# Editing a minibinder against a putative pre-16S rRNA nuclease

The target was a putative pre-16S rRNA nuclease from Pseudomonadota, possibly a single domain of it.

Target sequence: MTVKLLGVDFGTKNVGFALGNSLTKASVNFFSFSYKEKAQLSQKIIDICEEWEVNKIVFGMPFNSDGSKNKMCRQIEKFSKKIASQIEEVDIFFQDENFTSAEYKIEQRNNNISSLNESHGYAAKLILESFMREQL

Starting binder: SEGKFLALEAIGDPEVFKELGYDEDFAEENSKNFNKVFGGNEELSEEDKKLKKEVLDLAEEIAKKHPEEIIRILKKRQ

In silico complex, binder last:
């Protein structure tokens, strides 16, 4: 049975989403989502998980360079607990994203990516593909 | 369904799409459409939003028609 995954690049006004699977370990469907209220974000995640039958959600974690948690890390953990309480059949994971920004910046130069919204979706793709390579 | 994930990957790769038995021009056109609307561009025009829906609908059709063949082809390319 193929595992279906959702990668998340959490942001306070914008979030990146990436969809992937355990067979190919690739994410070809990734995009950004803008929201004003966290309830809008929660509902969007619920809708995606229902539409794509997601089994695992992977949140990026922007740890400090020394590996410690910052305020954003704590916000992500708090939000992920809320999501876990709202969706019974998904497992929540965290992926260290310290290398994601560097890979994105290199790729942006090579592929002429010009939108901040596109950068969130692409960041989510890198988060998810890193998770699938390391943990699946 | 899991087939929808895999069908999108097939459309995005014209060689995989052609291996499923689709005409070369059809495969190339739909792979171009896929790359236009799935290439990380968030702010799609209304025309491109419609195009994205068409690609998703095609992926659903392919997943229904070729569920085992998609898996076989993508596994061989791993």
């Amino acid at each position: 049975m193929t595992v279906k995954l959702l990668g998340v690049d959490f942001g306070t006004k914008n979030v990146g989403f990436a969809l992937g699977n355990s067979l190919t370990k690739a994410s070809v469907n990734f995009f950004s989502f803008s929201y004003k209220e966290k309830a809008q974000l929660s509902q969007k995640i619920i809708d995606i998980c229902e539409e794509w039958e997601v089994n695992k959600i992977v949140f990026g974690m922007p740890f400090n360079s020394d590996g410690s948690k910052n305020k954003m890390c704590r916000q992500i953990e708090k939000f992920s607990k809320k999501i876990a309480s709202q969706i019974e059949e998904v497992d929540i994971f965290f992926q260290d994203e310290n290398f994601t920004s560097a890979e994105y910046k290199i790729e942006q130069r090579n592929n002429n990516i010009s939108s901040l919204n596109e950068s969130h979706g692409y960041a989510a793709k890198l988060i998810l593909e890193s998770f699938m390579r390391e943990q699946l | 369904s899991e087939g929808k994930f895999l069908a999108l990957e097939a459309i995005g790769d014209p060689e995989v799409f052609k291996e499923l038995g689709y005409d070369e021009d059809f495969a190339e056109e739909n792979s171009k459409n896929f790359n236009k609307v799935f290439g990380g561009n968030e702010e799609l025009s209304e025309e491109d939003k419609k195009l994205k829906k068409e690609v998703l609908d095609l992926a659903e059709e392919i997943a229904k028609k070729h569920p085992e063949e998609i898996i076989r082809i993508l596994k061989k390319r791993q």

Nothing was measured at the bench: all structures and effects on binding were predicted by a model.

## 1. Binder position 6

In the variant with L to A at position 6, the predicted interaction with the target was weakened relative to the starting design, which served as the reference. L6, in the binder's first helix, had packed against target L23. The variant could not be placed reliably on the target, but alanine was probably too short to maintain this hydrophobic contact.

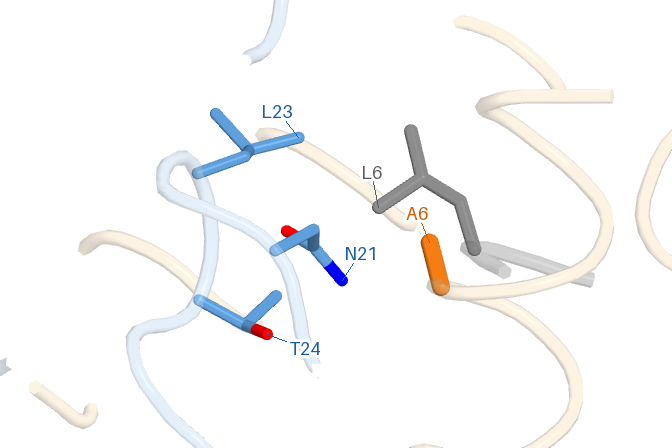
L to A at binder position 6 near target N21, L23 and T24, with the old side chain gray, the new one orange and target residues blue. Here and below, any dashes link polar atoms that lie close in one sampled model; only those that persist from model to model count as bonds in the text.

## 2. Binder positions 1 and 2

I'd call S to E at position 1 with E to K at position 2 a predicted loser for binding. Binder S1 had grazed target E53, while E2 had hydrogen-bonded to and packed against target T2. The new binding geometry was uncertain. Charge repulsion near E53 or loss of the hydrogen bond could have been responsible.

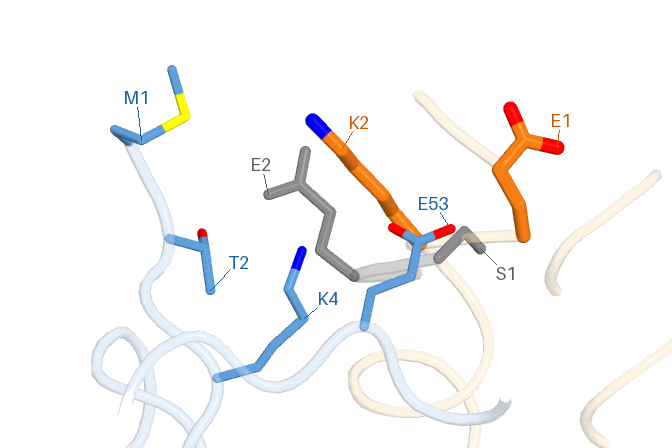
S to E at position 1 and E to K at position 2, with target M1, T2, K4 and E53.

## 3. Binder positions 39 and 42

G to M at position 39 and E to T at position 42 were evaluated together, giving a looser predicted binder than the reference. Both sat in a binder loop, where G39 had brushed target F30 and E42 had rested against target S32. No dependable complex emerged, and neither edit could be singled out.

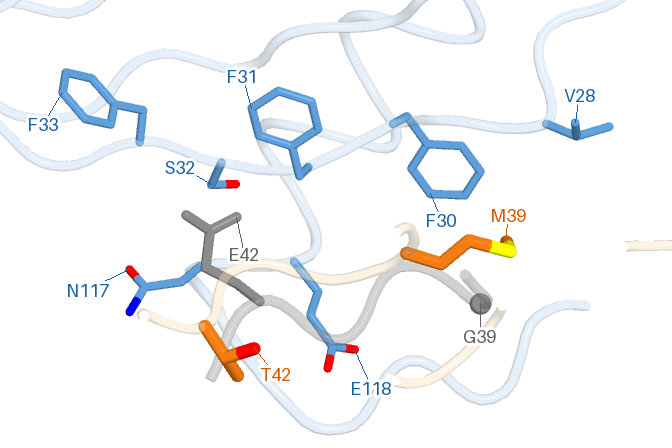
G to M at position 39 and E to T at position 42, with target F30, F31 and S32.

## 4. Binder positions 38 and 43

What F to Q at position 38 with E to Y at position 43 did to predicted binding was reduce it. In the same loop, F38 had lain against target N29, whereas E43 had no consistent partner. Losing the aromatic ring was a plausible cause, though the edits were not separated and the variant's placement was unclear.

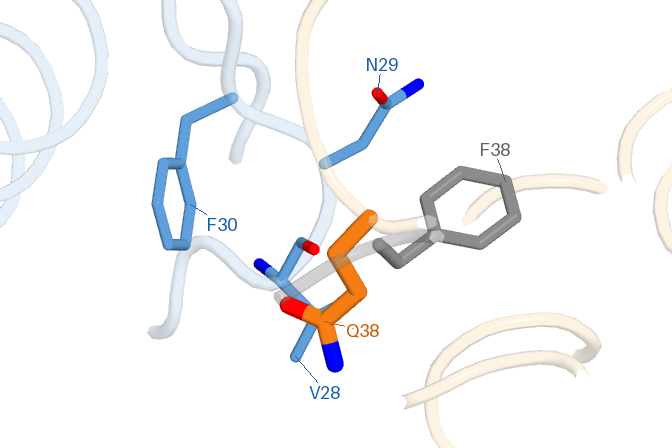
F to Q at position 38 near target V28, N29 and F30, with the variant overlaid on the earlier design's pose.

## 5. Binder positions 6 and 9

L to I at position 6 with E to S at position 9, versus the reference: weaker in the prediction. Binder L6 had met target L23, and E9 had hydrogen-bonded to target N21 and T24 while packing against T24 and V28. Isoleucine branches differently from leucine, and serine has much less reach than glutamate. Either might have spoiled the fit, which the model left unresolved.

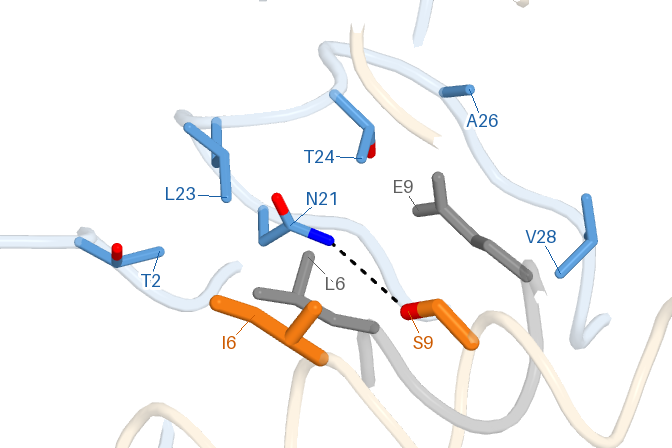
L to I at position 6 and E to S at position 9, with target N21, L23, T24 and V28.

## 6. Binder position 9

In the variant with E to N at position 9, the modelled interaction was weakened. There was no trustworthy pose in which to check the hydrogen bonds to target N21 and T24. Asparagine, like serine, is polar but shorter than glutamate and uncharged, suggesting that length or charge mattered here.

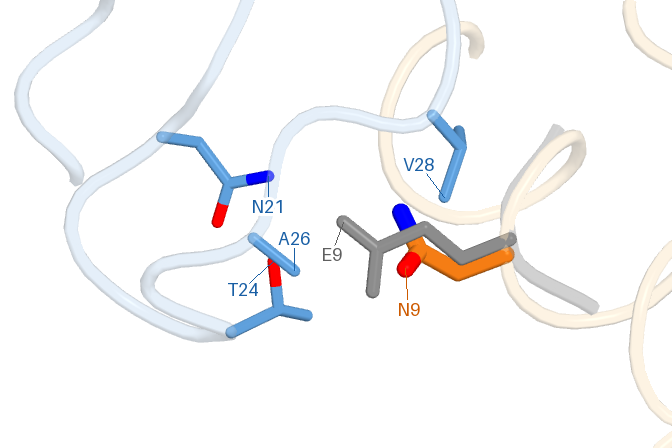
E to N at position 9, with target N21, T24, A26 and V28.

## 7. Binder positions 2 and 43

I'd call E to Y at position 2 with E to A at position 43 a loser for predicted binding. Only the first edit replaced a residue with a steady contact, to target T2. A bulky ring may have been a poor substitute for that carboxylate, but with two edits and an uncertain pose, the cause stayed open.

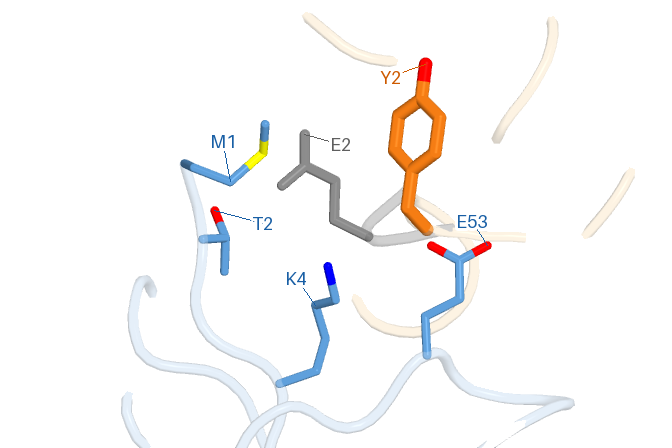
E to Y at position 2 near target T2, K4 and E53, with the variant overlaid on the earlier design's pose.

## 8. Binder positions 2 and 40

E to D at position 2 and G to S at position 40 produced a binder expected to hold more loosely than the reference. Aspartate kept the charge but had less reach toward target T2. Serine replaced a flexible loop glycine that had just skimmed target F30. Either could have hurt, and the model settled on no clear arrangement.

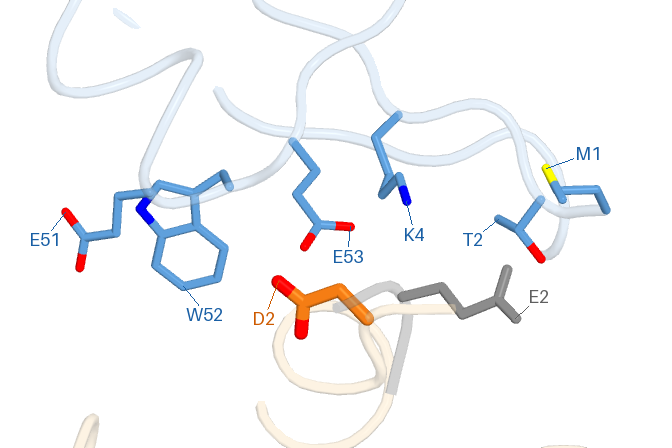
E to D at position 2, with target T2, K4 and E53.

## 9. Binder position 74

What L to F at position 74 did to predicted binding was improve it greatly. This residue, in the binder's fifth helix, packed against target T24 both before and after, and binder L8 gained a contact with target V28. The broader ring may have covered the threonine more fully and helped seat the first helix. This variant became the reference.

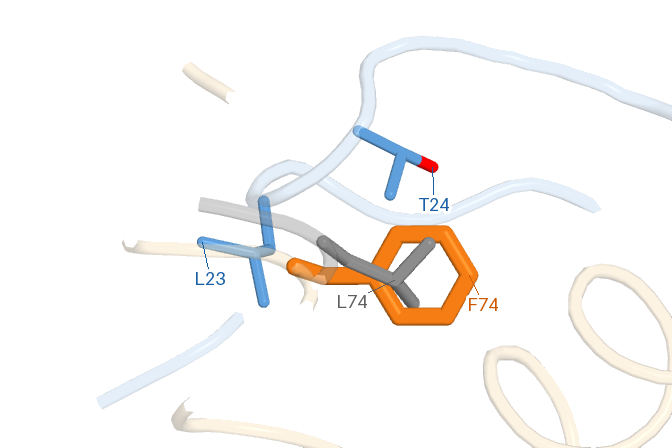
L to F at position 74, with target L23 and T24.

## 10. Binder position 8

L to Q at position 8, versus the reference: far weaker, by prediction. Binder L8 had nestled against target V28 and N29, and the variant had no convincing placement. A polar amide probably could not replace leucine's hydrophobic packing.

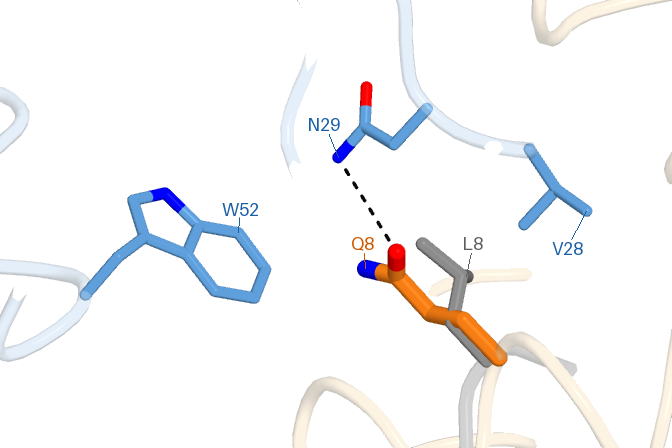
L to Q at position 8, with target V28, N29 and W52.

## 11. Binder position 75

In the variant with K to L at position 75, the predicted interaction was essentially preserved. Both side chains leaned on target L23, suggesting that lysine contributed through its hydrocarbon stem. Binder E42 also gained packing with target F31 and a hydrogen bond to the backbone of target S32, without a net benefit. The reference kept K75.

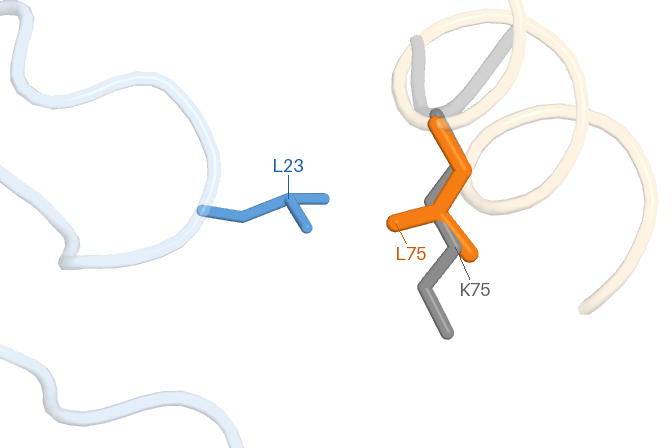
K to L at position 75, with target L23.

## 12. Binder position 41

I'd call N to Y at position 41 a predicted winner for binding. In the binder's loop, asparagine had only grazed target S119, whereas tyrosine packed against target L116. A ring's larger surface plausibly suited this hydrophobic neighbor. The edit joined F74 in the new reference.

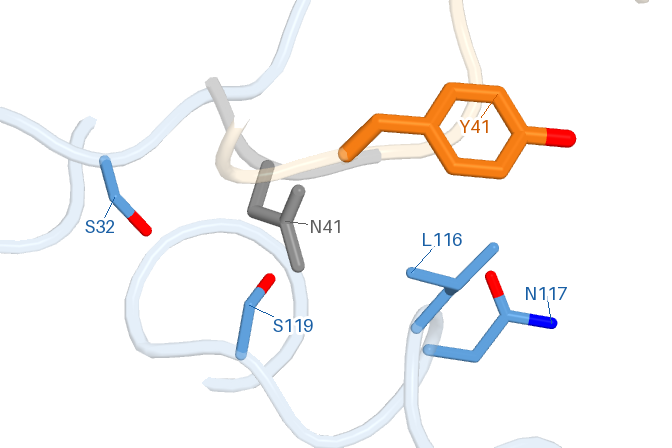
N to Y at position 41, with target S32, L116, N117 and S119.

## 13. Binder positions 12 and 42

G to K at position 12 and E to W at position 42 together gave a tighter predicted binder than the reference. In the first helix, G12 had lacked a stable contact, while K12 reached target V28. Binder E42 had brushed target S32, S119 and H120, and W42 merely brushed target E118. Lysine's stem may have added useful packing, but neither edit was tested alone. Both were carried forward.

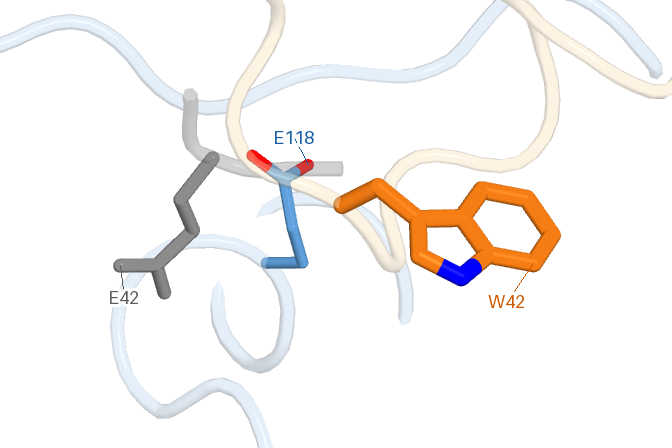
E to W at position 42 near target E118, with the old binder overlaid on the new pose.

## 14. Binder position 74

What F to L at position 74 did to modelled binding was reduce it sharply. Leucine still met target T24, and binder I71 gained a contact with target L23, so the list of partners did not explain the drop. The reversal did support a preference for the aromatic ring, and F74 stayed.

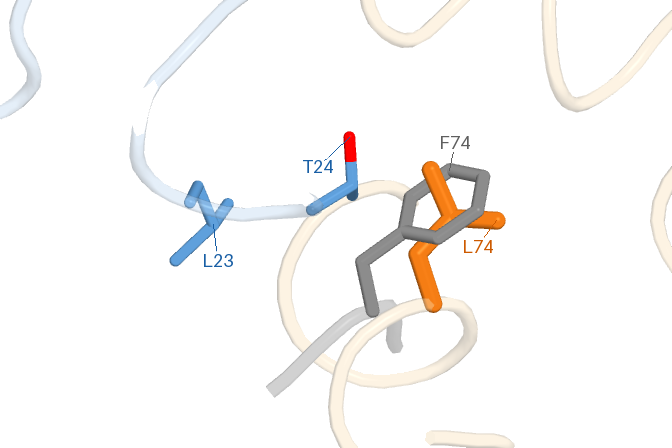
F to L at position 74, with target L23 and T24.

## 15. Binder position 40

G to L at position 40, versus the reference: much weaker in the model. Glycine had lightly touched target F30 and E118, and leucine kept only the glancing contact with E118. That small difference hardly accounted for the loss. The loop may have needed glycine's backbone freedom, which would also fit the earlier variant containing serine here.

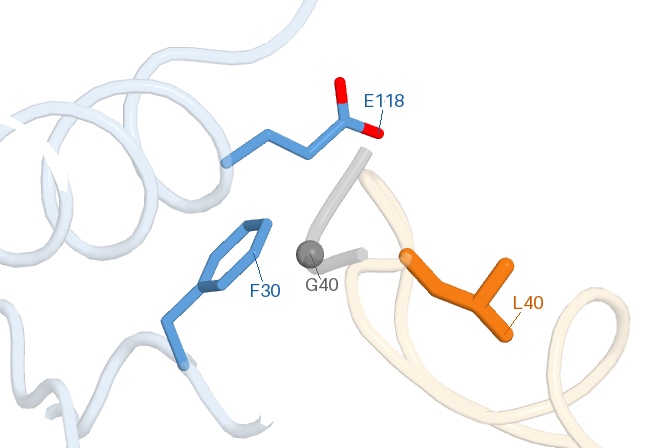
G to L at position 40, with target F30 and E118.

## 16. Binder position 78

In the variant with Q to Y at position 78, the computed interaction was weakened. The binder's terminal glutamine had skimmed target L23 and T24. Tyrosine packed against T24, but binder E2 lost its hydrogen bond to target T2. The local gain may have come at the cost of fit elsewhere.

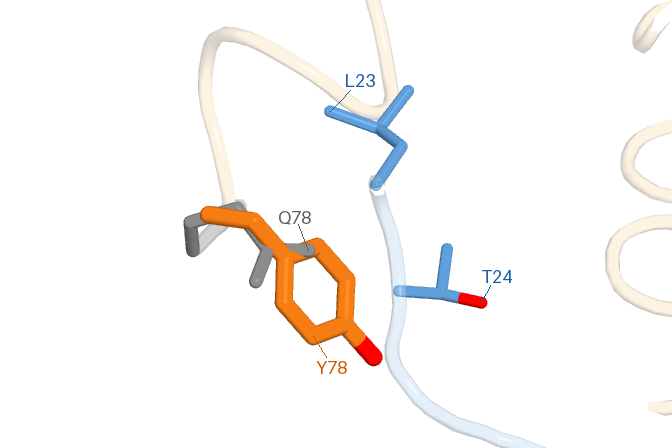
Q to Y at position 78, with target L23 and T24.

## 17. Binder position 41

I'd call Y to H at position 41 neutral for predicted binding. In the reference, Y41 now lay against target I113, while histidine made no lasting contact. That packing therefore seemed dispensable, and the contacts alone could not explain tyrosine's earlier advantage over asparagine. Y41 was retained.

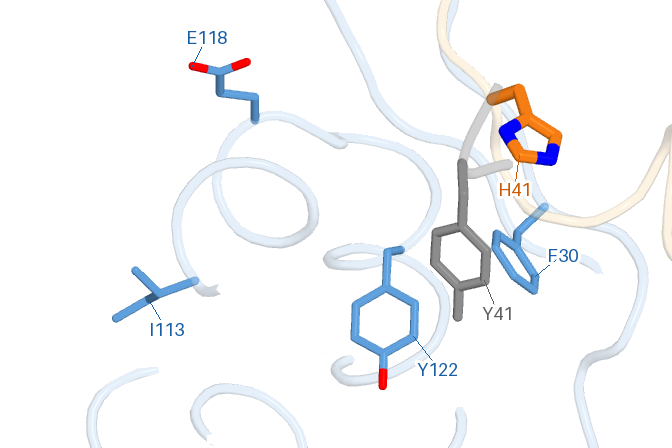
Y to H at position 41, with target F30, I113, E118 and Y122.

## The resulting design

The best design was variant 13, carrying G to K at position 12, N to Y at position 41, E to W at position 42 and L to F at position 74. It was predicted to bind far better than the starting design, with a confidently modelled interface.

Final binder: SEGKFLALEAIKDPEVFKELGYDEDFAEENSKNFNKVFGGYWELSEEDKKLKKEVLDLAEEIAKKHPEEIIRIFKKRQ

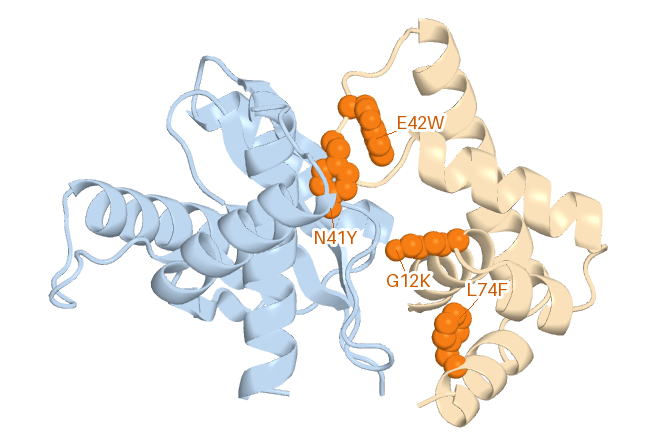
The final complex, with the target pale blue, the binder pale orange and side chains that differ from the start as orange spheres.

## What the predictions favor

The binder's first helix carried much of the modelled interface. The predictions favored leucine at position 6 against target L23, leucine at position 8 against target N29 and W52, and glutamate at position 9 to hydrogen-bond with target N21 and T24. Binder E2 bonded to target T2, though it was only ever edited alongside another residue. Binder F5 packed against target K4, L19, G20, N21 and W52, and binder K4 formed a salt bridge with target E51, but neither was varied.

Beyond that helix, the clearest preference was for phenylalanine over leucine at position 74, against target T24. Position 75 accepted lysine or leucine beside target L23, and position 41 accepted tyrosine or histidine. Binder K12 and W42 were favored as a pair, and F38 kept its packing on target N29.

The predictions argued against shortening binder residues 6 or 9, making position 8 polar, replacing G40 with a bulky side chain, or placing tyrosine at position 78.